Side-chain changes in a nanobody designed against a Flavobacterium micrococcal nuclease

The target was micrococcal nuclease from Flavobacterium, or possibly one domain of it: MKKNLLLLFLVFASVVSAQEATPTIENINSFEGKTITICEKVTGVHETKGENVILNFGKAYPNNAFSIIIFKRDREKFSYNPLEFLNEKTICITGTVIMYKGKPEIVIKYESEIVIK

The starting nanobody, numbered sequentially along its chain, was: EVQLVESGGGVVQPGGSLRLSCAASGSTFTILNSAWYRQAPGKQRELVALIQPAGNTASADSVKGRFTISRVNAKDTVYLQMNSLRPEDTALYYCYMSVLLRGRPVKYWGQGTLVTVSS

All structures were generated by computer, and the effects on binding were predicted from them rather than measured.

The first variant carried K107Y in the binder's CDR3, where the lysine had made light contact with target E76, K77 and F78. Predicted affinity fell sharply, and the starting design remained the parent. The variant could not be placed reliably on the target. A flexible, positive side chain may have suited the neighborhood of acidic E76 better than a rigid ring did.

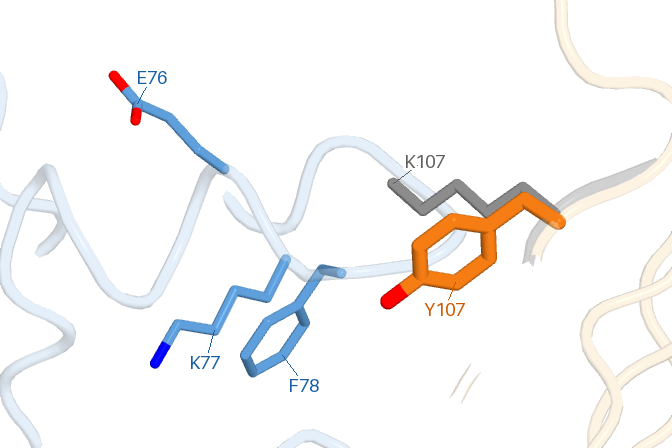
K107Y is laid onto the parent's pose beside target E76, K77 and F78, with the old side chain gray, the new one orange and target residues blue. In every panel, a dashed line is a polar contact in that particular model; the text goes by what most predictions agree on, which may be fewer bonds.

A58G removed a methyl group from CDR2, where the alanine had rested against target F85, K89 and I116. The modelled interaction got much stronger, and this variant became the parent. Glycine only grazed F85 and I116, so extra contact at this position did not explain the gain. Losing the methyl may have relieved crowding or let the backbone settle more comfortably.

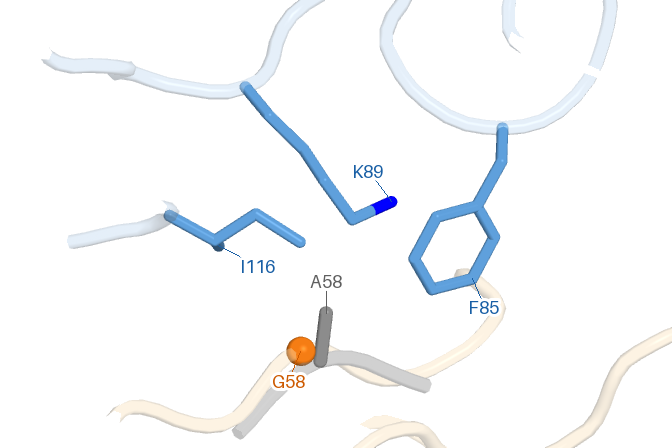
A58G is shown with target F85, K89 and I116.

S98Q lengthened a CDR3 side chain that had just reached target S79 and E111. This variant was predicted to bind far worse and was dropped. Glutamine made only glancing contact with target K77 and E111. Meanwhile, binder N33 stopped packing against target S79, binder Y96 lost its hydrogen bond to that serine, and binder K107 lost one to the backbone of target F78. The longer side chain probably displaced its neighbors while offering little in return.

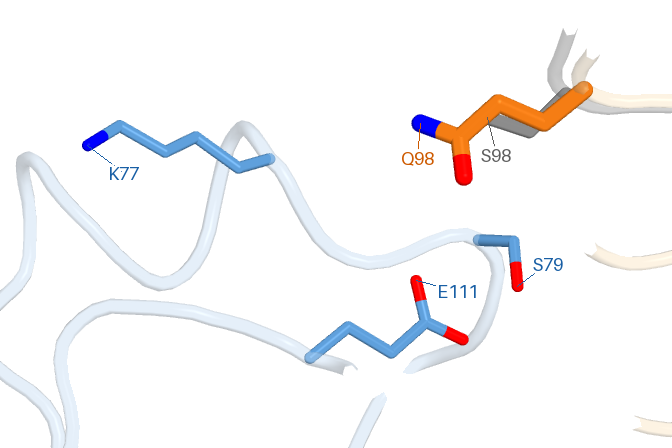
S98Q is shown with target K77, S79 and E111.

The next variant combined T28S in CDR1 with T57F in CDR2. T28 had no lasting contact with the target, while T57 brushed target I116 and K117. Predicted affinity increased, and both changes were carried forward. S28 also lacked a steady partner, and F57 brushed the same residues as the threonine. The contacts therefore did not explain the gain, and neither change could be credited alone.

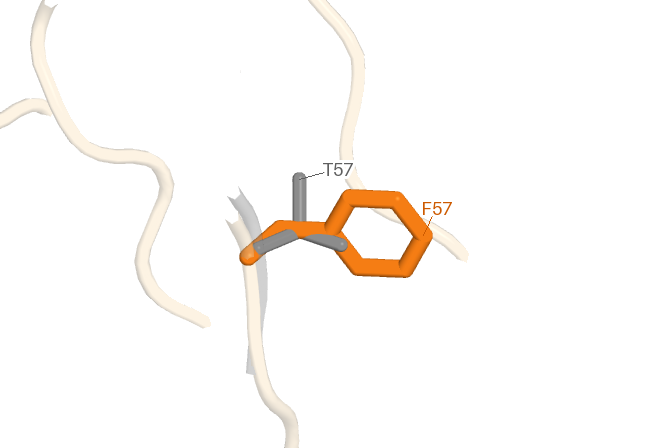
T57F is shown with no target residue near enough to draw.

N33S in CDR1 was paired with F57I. The asparagine had hydrogen-bonded to target S79 and E111 and lain against S79, whereas F57 had only skimmed target I116 and K117. Predicted binding was much weaker, so the parent was kept. No dependable binding arrangement emerged. Serine is shorter than asparagine and may have been unable to bridge the two polar partners, although the isoleucine could also have contributed.

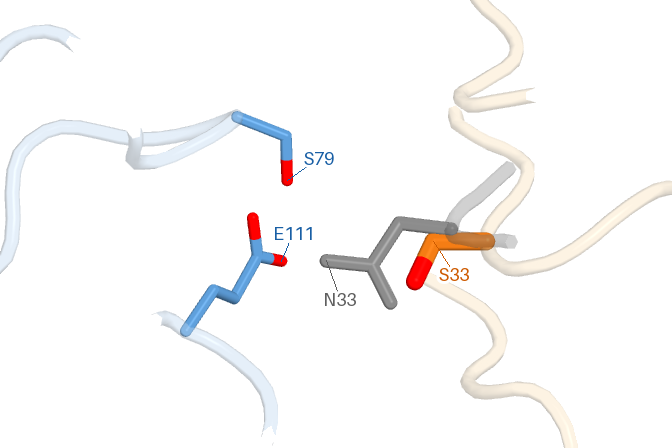
N33S is shown with target S79 and E111.

Another variant introduced N56E in CDR2 and Y96I in CDR3. N56 had sat against target V115 and hydrogen-bonded to the backbone of target I116, and Y96 had both leaned on and hydrogen-bonded to target S79. Predicted affinity decreased steeply, and neither change was retained. The variant's position on the target was uncertain. Charged glutamate cannot donate a hydrogen bond as an amide can, and isoleucine lacks tyrosine's reach and flat face, so either change might have removed an anchor.

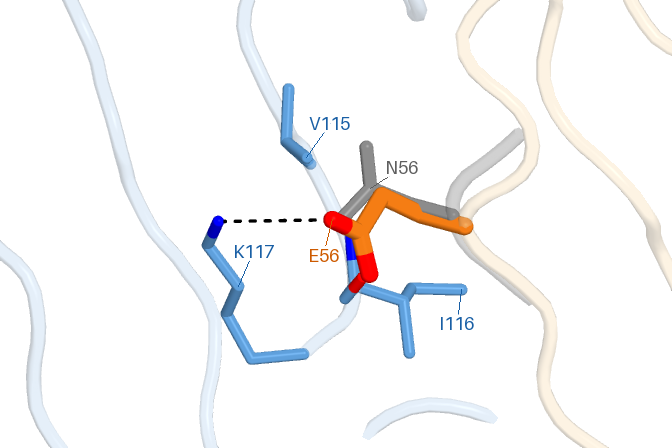
N56E is shown with target V115, I116 and K117.

R102G removed a long, charged CDR3 side chain that had no regular partner on the target. Predicted binding was essentially unchanged, and the parent kept its arginine. Glycine made no lasting contact either, which suggested that this position contributed little to the interface.

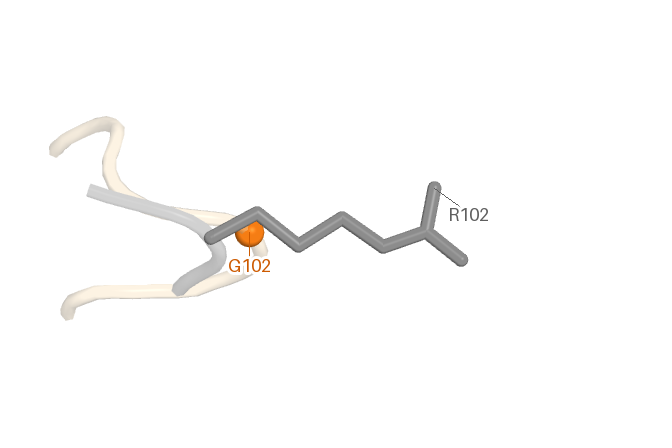
R102G is shown with no target residue near enough to draw.

Y96F and R104E were then made together in CDR3. The tyrosine had met target S79 through packing and a hydrogen bond, while R104 had no persistent contact. Predicted affinity rose, making this the new parent. F96 still lay against S79, now without the hydrogen bond, and E104 found no steady partner. The hydroxyl thus appeared dispensable when the ring remained. The contacts did not account for the improvement, which could have come from the phenylalanine, the charge reversal or both.

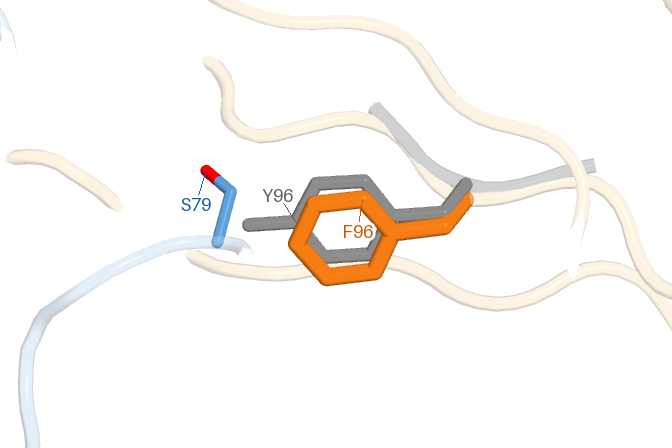
Y96F is shown with target S79.

F57P came with F96Y, which restored the hydroxyl. In the parent, F57 lightly touched target I116 and F96 rested on target S79. The modelled interaction got far weaker, and both phenylalanines stayed. The variant had no well-defined placement. Because tyrosine at 96 had supported the interface in earlier parents, proline was the likelier cause, though it was not tested alone. It restricts the backbone and removes an amide hydrogen, which could have distorted CDR2.

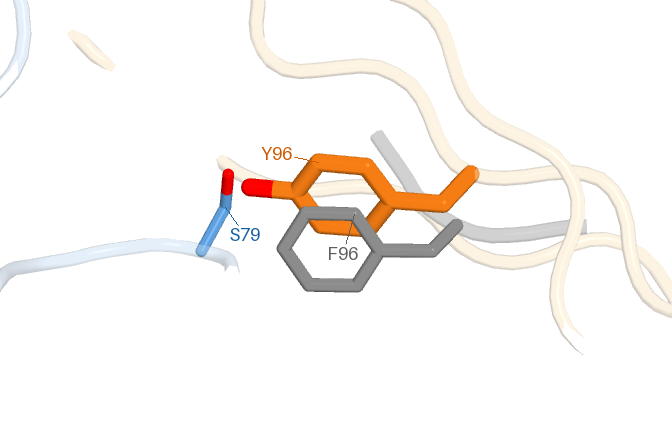
F96Y is shown with target S79.

G58F put an aromatic ring where the binder's glycine had made faint contact with target F85, K89 and I116. There was a large fall in predicted affinity, and glycine was retained. The ring did pack against F85 and K89, and new packing appeared between binder N33 and target E111 and between binder K107 and target K77. However, N33 lost its hydrogen bond and packing with target S79, and binder L47 came away from target Y80. The ring probably acted as a wedge, gaining local contact at the expense of the wider fit.

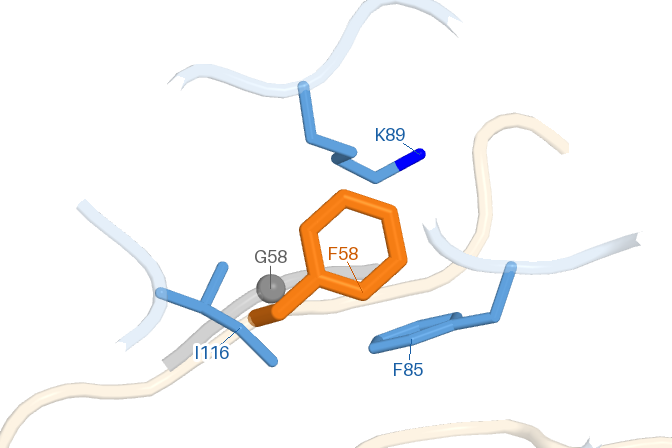
G58F is shown with target F85, K89 and I116.

G58I and F96Q replaced the glycine beside target F85, K89 and I116 and the ring lying on target S79. The pair was predicted to bind much worse and was set aside. I58 pressed against target Y80, F85 and I116, and Q96 hydrogen-bonded to S79, but the nanobody shifted. Binder Y37 and P105 gained packing with target S79 and Y110, respectively, and binder K107 bonded to the backbone of target K77. In exchange, binder N33 lost its hold on S79 and binder L50 its packing with F85. This was consistent with crowding at 58, although the glutamine's share could not be separated.

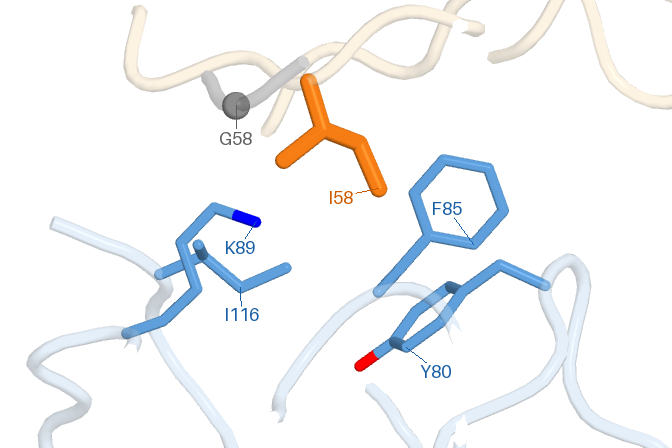
G58I is shown with target Y80, F85, K89 and I116.

L50Y and N56I both lay in CDR2. The leucine had nestled against target Y80 and F85, and the asparagine had contacted target V115 while bonding to the backbone of target I116. Predicted binding was far weaker, leaving the parent in place. Modelling gave no trustworthy complex. Tyrosine may have been too large beside the target's aromatic pair, and isoleucine's side chain could not form a hydrogen bond, so either could have been responsible.

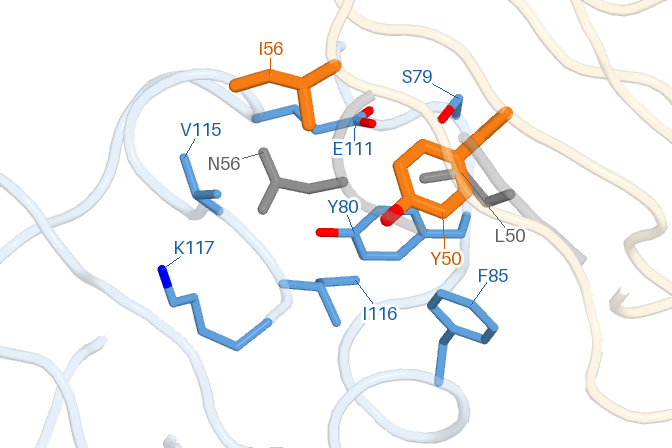
L50Y and N56I are shown with target S79, Y80, F85, E111, V115, I116 and K117.

F57A was combined with S98W. Both old residues had made only marginal contact, F57 with target I116 and S98 with target S79 and E111. Predicted affinity decreased greatly, and the variant was discarded. A57 skimmed target I116 and K117, while W98 spread across target K77, F78 and S79. Binder K107 lost its hydrogen bonds to the backbone of target E76 and F78. As with glutamine, a larger residue at 98 seemed to interfere with that lysine, though a cost from F57A remained possible.

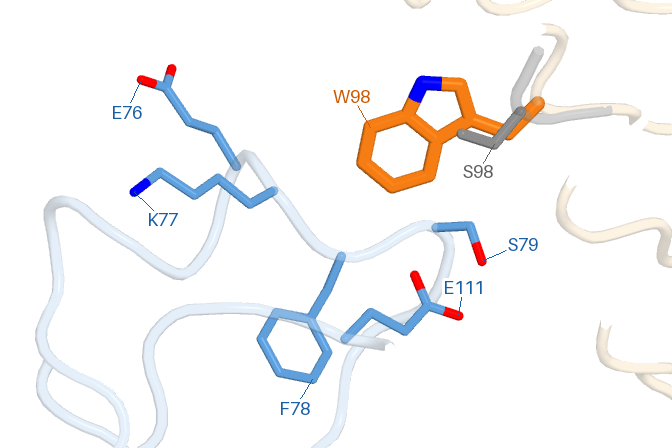
S98W is shown with target E76, K77, F78, S79 and E111.

G58V was tried alongside P105W in CDR3. The glycine had lain just within reach of target F85, K89 and I116, and the proline had no consistent contact. The modelled interaction became much weaker, so neither change was kept. Valine packed against those same target residues, and tryptophan grazed target K77 and E111. Binder L50 lost its packing with F85, binder N56 its bond to the I116 backbone, and binder S59 its backbone hydrogen bond to K89. These losses clustered around position 58, again suggesting crowding without ruling out an effect of the tryptophan.

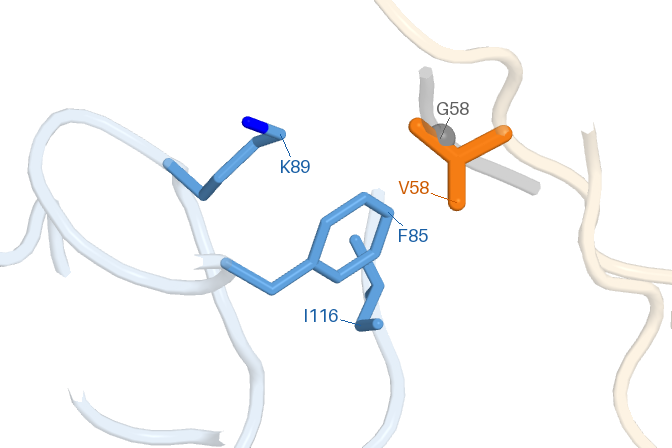
G58V is shown with target F85, K89 and I116.

S59P altered the CDR2 residue whose backbone had hydrogen-bonded to target K89. Predicted affinity fell a long way, and serine stayed. The proline variant could not be positioned with any certainty. Its ring may have forced a backbone shape that spoiled the bond to K89 and the close approach of the binder's neighboring G58.

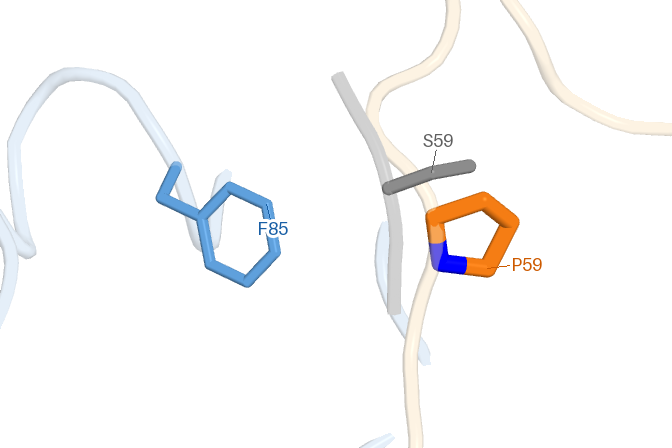
S59P is shown with target F85.

N56L and F96L replaced the asparagine that engaged target V115 and the backbone of I116, and the phenylalanine on target S79. This variant was predicted to bind far worse and was not adopted. The leucines kept the packing with V115 and S79, but the hydrogen bond to I116 was gone. Target E111 gained packing from binder N33 and a hydrogen bond from binder S98. At the same time, N33 stopped packing against S79, binder L47 left target Y80, and binder S59 lost its bond to target K89. Hydrophobic contact alone apparently could not stand in for the amide, the ring or both.

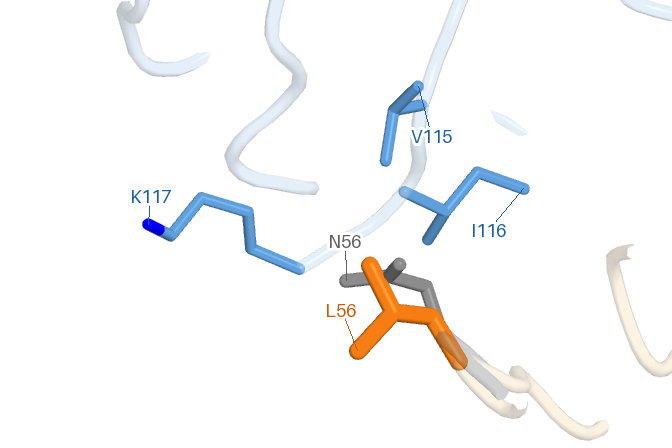
N56L is shown with target V115, I116 and K117.

The best design overall carried T28S, T57F, A58G, Y96F and R104E. Its interface was modelled with confidence, and its predicted binding was much stronger than that of the starting nanobody. Its sequence was: EVQLVESGGGVVQPGGSLRLSCAASGSSFTILNSAWYRQAPGKQRELVALIQPAGNFGSADSVKGRFTISRVNAKDTVYLQMNSLRPEDTALYYCFMSVLLRGEPVKYWGQGTLVTVSS

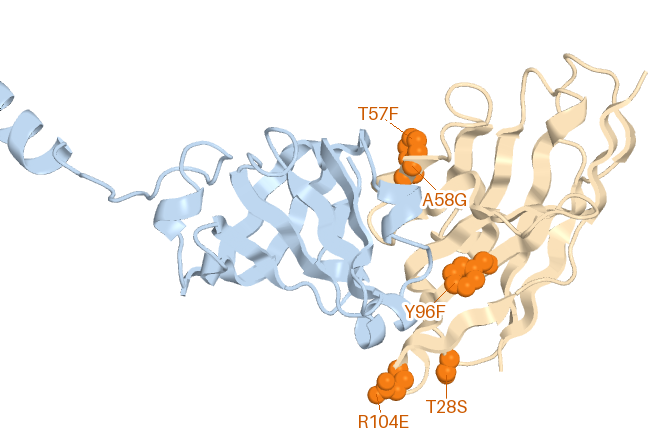
The final complex is shown with the target pale blue, the binder pale orange and the side chains that differ from the start as orange spheres.

The predictions favored a binder that combined hydrophobic packing with well-placed hydrogen bonds. Binder leucines L47 and L50 covered target Y80 and F85. The amides of binder Q52 and N56 lay against target V115 and bonded to the backbone around it. Target S79 was held by binder N33, which also bonded to target E111, by binder Y37 through a bond to the serine's backbone, and by an aromatic ring at binder position 96 that needed no hydroxyl. Lysine at binder position 107 reached the backbone of target E76 and F78.

Between these anchors, the predictions favored small binder residues, most clearly glycine at 58 and also serine at 98. They disfavored bulk at either site, proline at 59 and probably at 57, and tyrosine at 107. Replacing binder N33, L50 or N56 also looked costly, though each was tested only alongside another change. Larger side chains often gained contacts of their own, but predicted affinity fell when established contacts were lost elsewhere.